# Shaping a minibinder for a COQ10 START domain protein

The target is a coenzyme Q-binding COQ10 START domain-containing protein from Phenylobacterium. Its site combines helices, strands and loops into a largely nonpolar surface dotted with basic residues.

Target sequence: MKLSLAVLAAAGLASGASGALAQAYEAAPVVHAEATSGSAASVSASMDVAAPPAVVFATLRDCEHATSFMPRLISCKVLQKGPGDRWEIREHRLKGGLLKSEMRNVFRADFDAPRSLSFHRVAGDWKTSQGQWRLTPIDGGKGSHVAYHTDVAVNGPVPVSMVRSAVAKGMPEAMLALRRESVARAGRDKRS

Starting 63-residue minibinder: EPPLPGLKVELSESPDGTRFVTFYFKEDDKDYVFTFNFDGGDPEDAVRDFLDDLFIALFYGER

In silico complex, binder last:
Amino acid sequence: MKLSLAVLAAAGLASGASGALAQAYEAAPVVHAEATSGSAASVSASMDVAAPPAVVFATLRDCEHATSFMPRLISCKVLQKGPGDRWEIREHRLKGGLLKSEMRNVFRADFDAPRSLSFHRVAGDWKTSQGQWRLTPIDGGKGSHVAYHTDVAVNGPVPVSMVRSAVAKGMPEAMLALRRESVARAGRDKRS
Amino acid sequence: EPPLPGLKVELSESPDGTRFVTFYFKEDDKDYVFTFNFDGGDPEDAVRDFLDDLFIALFYGER
Repeated sequence: MKLSLAVLAAAGLASGASGALAQAYEAAPVVHAEATSGSAASVSASMDVAAPPAVVFATLRDCEHATSFMPRLISCKVLQKGPGDRWEIREHRLKGGLLKSEMRNVFRADFDAPRSLSFHRVAGDWKTSQGQWRLTPIDGGKGSHVAYHTDVAVNGPVPVSMVRSAVAKGMPEAMLALRRESVARAGRDKRS
Repeated sequence: EPPLPGLKVELSESPDGTRFVTFYFKEDDKDYVFTFNFDGGDPEDAVRDFLDDLFIALFYGER
């Protein structure tokens, strides 16, 4: 009778796969910021979220409840709607701070559900800026890879290292707020 | 990330009791000076508030 020392490699592999997914969903957002020319900046960020792309997209699109999770947001209003719900003109009012007692931003959002939300500032006295959220299914569609990119013009001269520090401090928190809300919504959907 | 190395922060008060914070910073042979109303007593709070406001302006595209 031969005794075989069978290594439980299958148990180790299952454990490793489960651990890798959990780590991805808990990993800190990856953030990069660069000054691109003079008073312009480029910001990109990405993370994995344990919610389907449709849920993350609905979270991004939700103007009515955005004040519950978006940083410093007092109100979101839809000023104008496009045909077929393909775009909106939105107004954000933001809690003031050191730089200004009150902040307002009017922008156009273009929707390609559930894959992307693109935005840019409405013309006028504002410098042109644009950005995009892109959502890619992972984990068989149960999760999302979330990528954010924006190019912004910064009024007045601001040192590059201040831009980098501000983004490094604030962008992870904005991304985590989106993650937390999207995961919470996905949990409510499963219970129903 | 760590705070901005070389940033100087100065709290001050005018004769009428209005309180200010001034930031002094040097980068690429340029001097930057920013002054704001600030009622707090801790320079570290002023730096946090400044970076938070700058991020909000960048993130929301505030003019």

Every structure and outcome here is computed, and none rests on measurement. Each step is compared with the working design, the best so far. Swapped residues belong to the binder, and the partners they touch to the target.

## Step 1: F36I/F55Y/Y60S

Phe36 rests on target Leu98 and Leu99. On the binder's helix, Phe55 covers Gly170 and Met171, while Tyr60 meets Met70, His92 and Leu94. It would seem that these swaps leave predicted affinity far lower, so they are dropped. No reliable pose emerges; losing the Tyr60 ring may contribute.

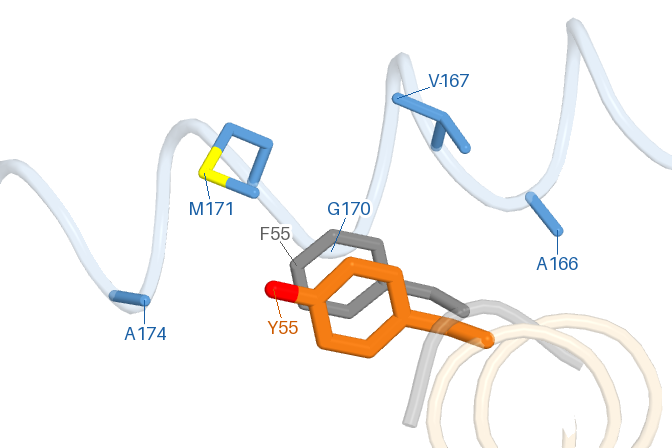
F55Y near target Ala166, Gly170 and Met171, with the old side chain gray, the new one orange and target residues blue. The close-ups each come from a single predicted structure, whose polar contacts are dashed; the text follows the consensus of the predictions, so the two can differ.

## Step 2: N37P/E62A/R63D

Strand residue Asn37 grazes target Leu98. In the binder's tail, Glu62 forms a salt bridge with Lys100, and Arg63 lies against Asp125 and Trp126. This trio is flagged as probably tighter in the prediction and enters the working design.

Ala62 packs against Met103 and Arg104, while Asp63 pairs with Arg121 and hydrogen-bonds to the target backbone. These gains plausibly outweigh repulsion from target Asp125. Pro37 stays peripheral.

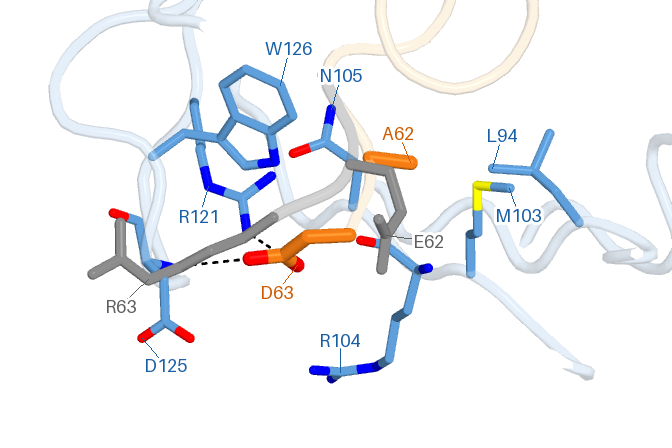
R63D and E62A near target Met103, Arg104, Arg121 and Trp126.

## Step 3: L7G/Y32H/Y60I

Loop residue Leu7 brushes target Met162, strand residue Tyr32 covers Pro157 and Pro159, and Tyr60 hydrogen-bonds to the Pro71 backbone. With these swaps installed, the binder is expected to prove far inferior, and it is set aside. Its placement is uncertain, but isoleucine lacks tyrosine's ring and hydroxyl, a possible cost.

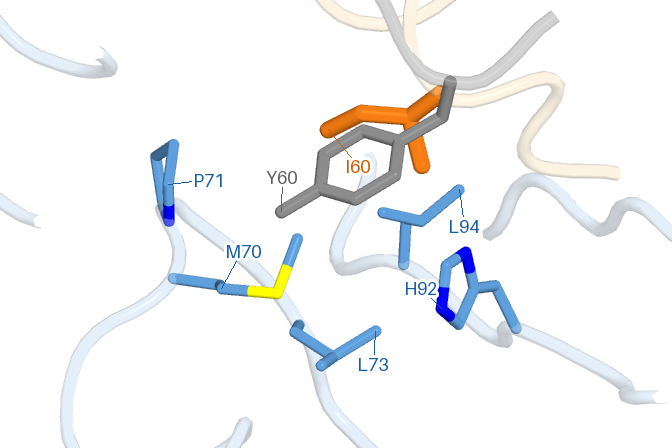
Y60I laid onto the earlier pose, near target Met70, Pro71 and His92.

## Step 4: F25K/D52Q/A62D

Here the swaps replace strand residue Phe25, on target Pro159 and Met162; helix residue Asp52, paired with Lys169; and Ala62, on Met103. Predicted binding is greatly diminished, and the working design stands.

Lys25 brings charge to the same nonpolar partners, and Gln52 loses the salt bridge; either could hurt. Asp62 makes a backbone hydrogen bond to Arg121.

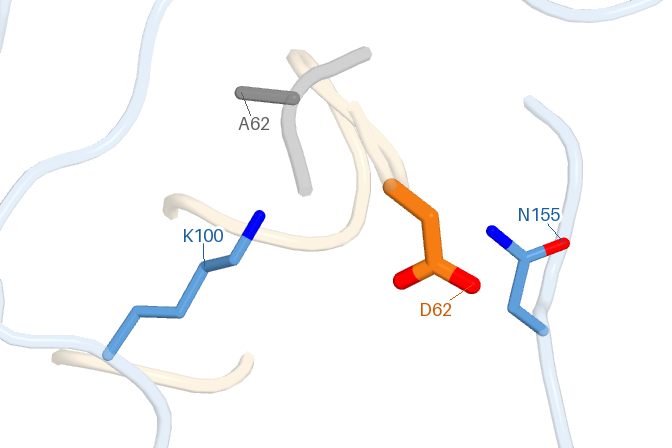
A62D near target Lys100 and Asn155, with the old binder laid onto the new pose.

## Step 5: V21M/D49L/F55L

Val21 skims target Leu98 from a strand, Asp49 meets it from the helix, and Phe55 covers Gly170. These swaps would seem to leave computed affinity much lower and are discarded. Without a dependable pose, the cause remains open, though leucine may cover the flat surface at glycine less well than a ring.

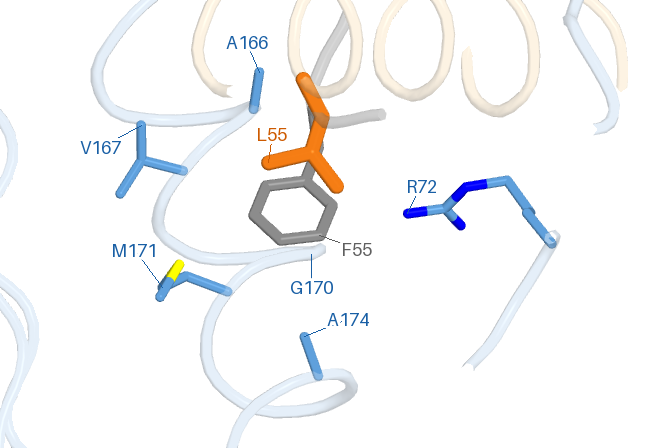
F55L near target Ala166, Gly170 and Ala174.

## Step 6: F55L/Y60H/G61I

Phe55 and Tyr60 fill nonpolar patches, and the Gly61 backbone, just past the binder's helix, hydrogen-bonds to target Arg121. The prediction flags this set as probably far looser, so it is dropped. No trustworthy complex results. Smaller side chains may weaken the packing, and branched isoleucine may restrict the turn into the tail.

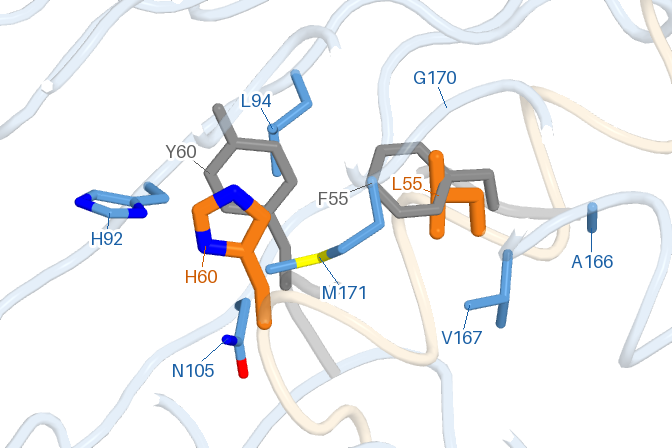
Y60H and F55L near target His92, Leu94, Gly170 and Met171.

## Step 7: L51Y/F59N/G61N

From the helix, Leu51 touches target Ser165 and Ala166, and Phe59 nestles among Trp133, Tyr148 and Met171; Gly61 bonds to Arg121. With these swaps in place, the binder is predicted to be much inferior and is not kept. Its pose is unresolved, but small, polar asparagine seems poorly suited to the aromatic surroundings of Phe59.

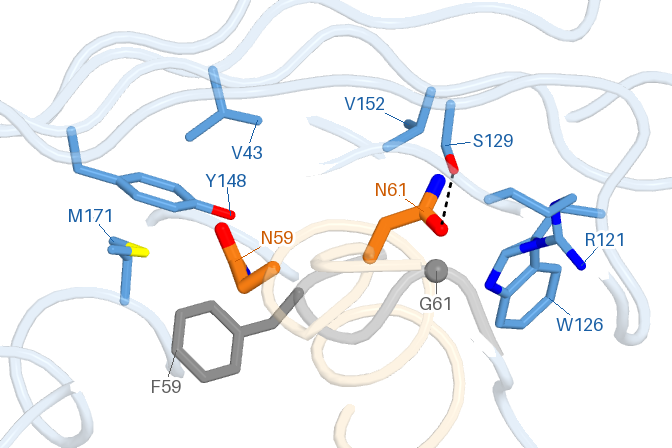
G61N and F59N near target Arg121, Tyr148 and Met171.

## Step 8: F38Y/F50M/A57I

Under examination are loop residue Phe38, on target Leu98, and two helix residues: Phe50, on Leu98, Leu99 and Met162, and Ala57, which scarcely reaches Met103. Modelled binding is enhanced, and all three swaps carry forward.

Tyr38 keeps Leu98, Met50 retains only Met162, and Ile57 packs against Leu99 and Met103. Isoleucine may fill space that alanine leaves empty, though its share cannot be isolated.

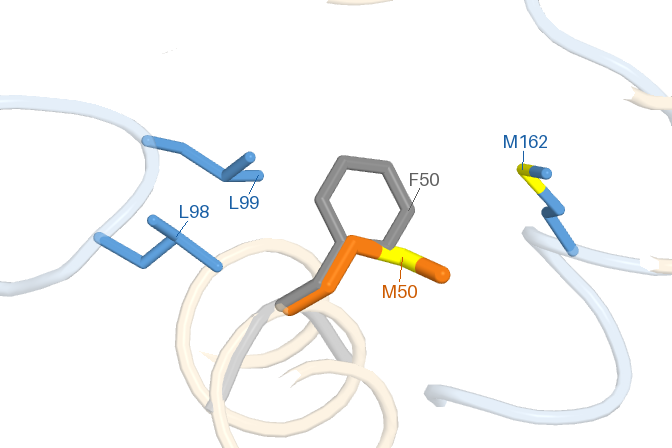
F50M near target Leu98, Leu99 and Met162.

## Step 9: P2I/D49K/I56L

Loop residue Pro2 has no steady partner, Asp49 touches target Leu98, and helix residue Ile56 meets Pro71, Arg72, Leu94 and Met103. It would seem that predicted affinity stays about where it was, as does the working design.

Ile2 reaches Lys169, Lys49 hardly contacts Leu98, and Leu56 loses only Pro71. Small gains and losses may cancel.

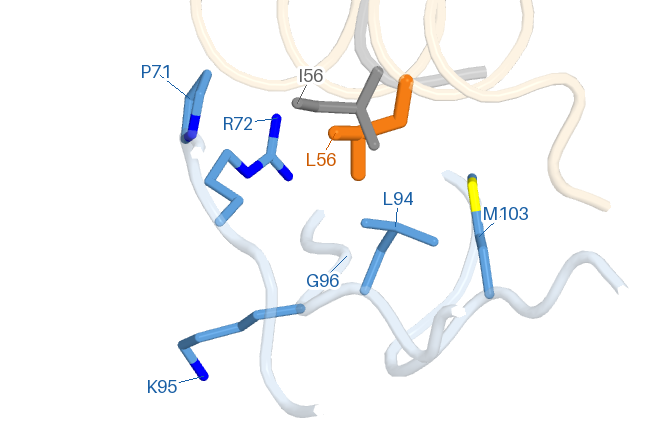
I56L near target Pro71, Arg72, Leu94 and Met103.

## Step 10: F25V/D49M/I56V

Phe25 covers target Pro159 and Met162, Asp49 borders Leu98, and Ile56 spans Pro71 and Met103. The computed verdict is probably indistinguishable from the working design, which remains.

Val25 keeps Pro159, Met49 keeps Leu98, and Val56 gives up only Pro71. Smaller nonpolar residues apparently suffice at binder positions 25 and 56.

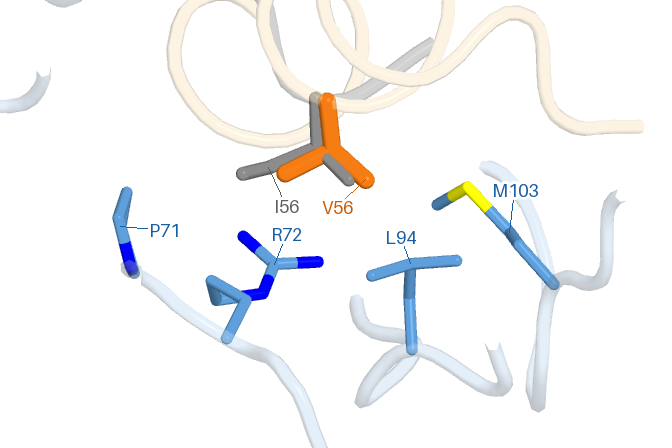
I56V near target Pro71, Arg72, Leu94 and Met103.

## Step 11: F25L/F55L/D63H

Phe25 lies on target Pro159 and Met162, Phe55 extends to Ala174, and Asp63 pairs with Arg121. With these swaps installed, the binder is expected to prove far inferior, so they are rejected.

Leu25 holds both partners, but Leu55 falls short of Ala174, and His63 trades the salt bridge for contact with Trp133. Both losses are plausible causes.

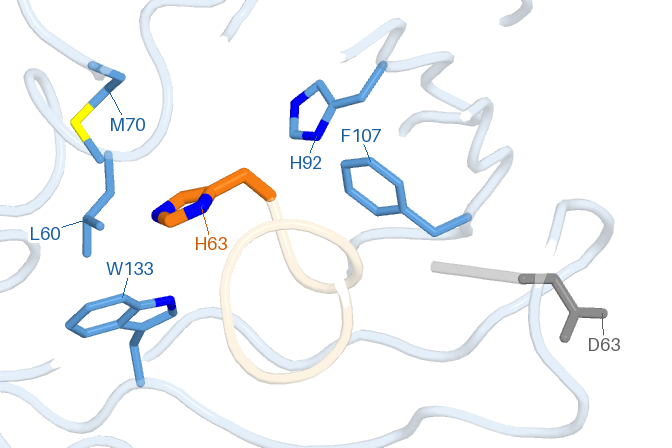
D63H near target His92, Phe107 and Trp133, with the old binder laid onto the new pose.

## Step 12: L51V/D52Q/D63G

Here the swaps concern Leu51, on target Ser165, Ala166 and Lys169, and Asp52 and Asp63, paired with Lys169 and Arg121 respectively. Predicted binding is diminished, and the working design holds.

Val51 retains only Ala166, Gln52 shifts to Arg72, and Gly63 makes only glancing contacts. Removing both salt bridges probably contributes.

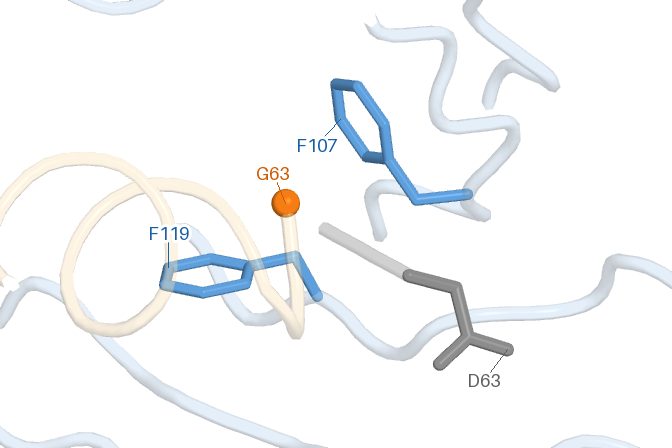
D63G near target Phe107 and Phe119, with the old binder laid onto the new pose.

## Step 13: R48K/D53E/F55W

Along the helix, Arg48 grazes target Lys169, Asp53 pairs with Arg72 and bonds to the Leu98 and Leu99 backbone, and Phe55 covers Gly170. These swaps appear to leave modelled affinity lower and are dropped.

Lys48 meets Lys169, Trp55 spreads to Pro71 and Val167, and Glu53 gains backbone bonds but loses Arg72. Broader contact may not repay the lost charge pair.

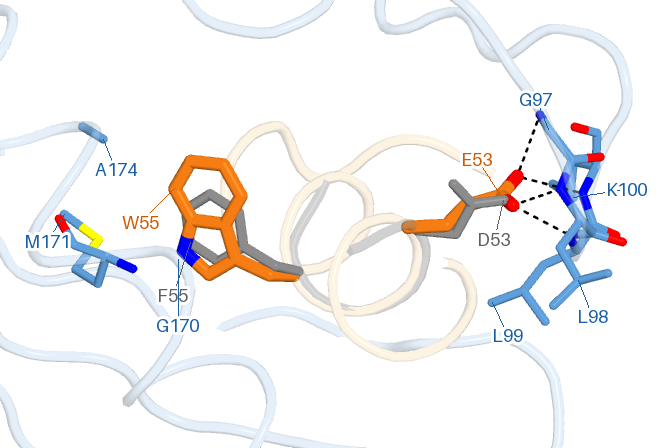
D53E and F55W near target Leu98, Leu99, Gly170 and Met171.

## Step 14: E27S/F36M/D63E

Strand residue Glu27 hydrogen-bonds to target Val160 and Ser161, Phe36 rests on Leu98 and Leu99, and Asp63 pairs with Arg121. The prediction flags these swaps as probably looser, and they are not kept.

Met36 and Glu63 preserve those partners, whereas Ser27 loses its hydrogen bonds. Serine is likely too short to cap the start of the target helix.

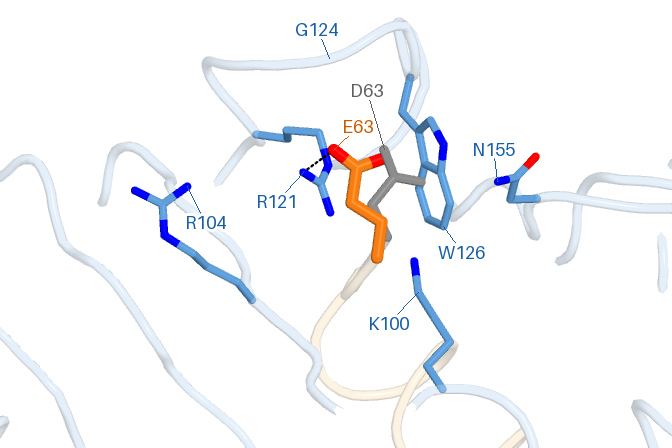
D63E near target Lys100, Arg104 and Arg121.

## Step 15: L4S/F55P/Y60T

Loop residue Leu4 lies on target Ser161, Met162 and Ser165, Phe55 on Gly170, and Tyr60 on His92. So altered, the binder is predicted to be far inferior and is discarded. No credible pose is found; lost nonpolar bulk and a helix-disrupting proline could both contribute.

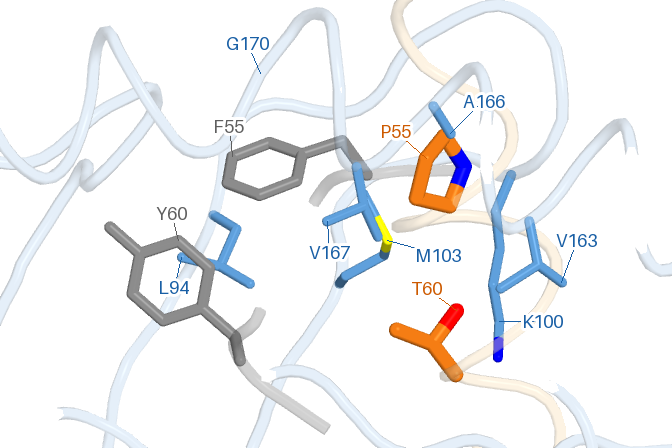
Y60T and F55P laid onto the earlier pose, near target Leu94, Ala166 and Gly170.

## Step 16: R48P/I57M/D63E

Here Arg48, brushing target Lys169, is swapped along with Ile57, on Leu99 and Met103, and Asp63, paired with Arg121. Computed binding is essentially unaffected, and the working design stays.

Pro48 remains peripheral, Met57 meets Met103 and Trp126, and Glu63 keeps the salt bridge. Preserved bulk and charge may explain the tolerance.

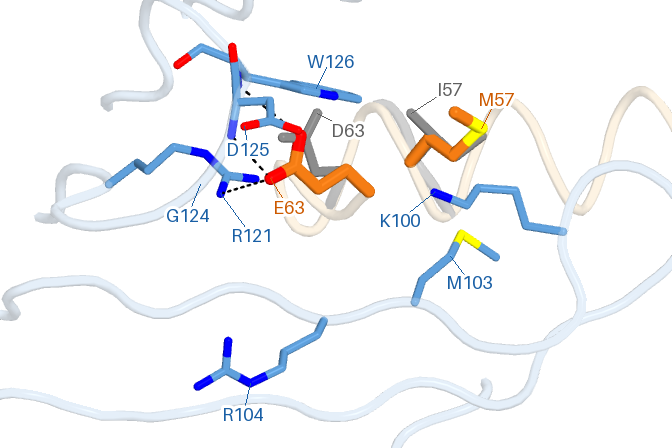
D63E and I57M near target Met103, Arg121 and Trp126.

## The resulting design

The overall best combines N37P/E62A/R63D with F38Y/F50M/A57I. It has a confidently modelled interface and is predicted to bind far better than the start.

Final sequence: EPPLPGLKVELSESPDGTRFVTFYFKEDDKDYVFTFPYDGGDPEDAVRDMLDDLFIILFYGAD

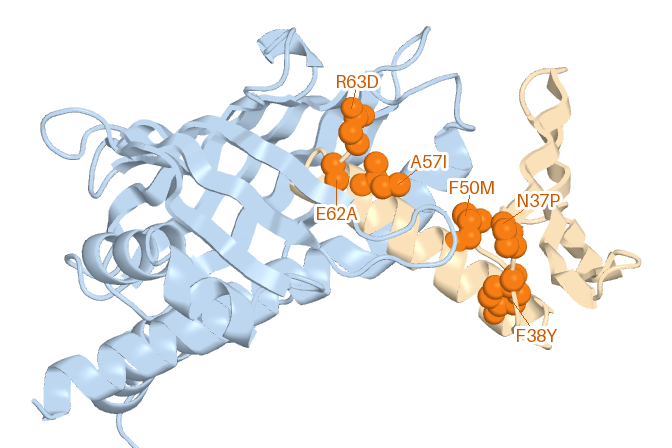
The final complex, with the target pale blue, the binder pale orange and changed side chains as orange spheres.

## What this target wants

The predictions favor a binder helix presenting aromatic Phe55, Phe59 and Tyr60. Every variant altering one fares worse, although always alongside other swaps. Binder position 56 accepts isoleucine, leucine or valine, and position 57 appears to suit isoleucine or methionine against target Met103. Position 49 tolerates varied chemistry.

Around this core, the predictions favor acidic binder residues: Glu27 at the start of the target helix, Asp52 by target Lys169, Asp53 by target Arg72, and aspartate or glutamate at position 63 for target Arg121. They argue against shrinking the aromatic trio, neutralizing these acids or, more tentatively, placing a charge at binder position 25.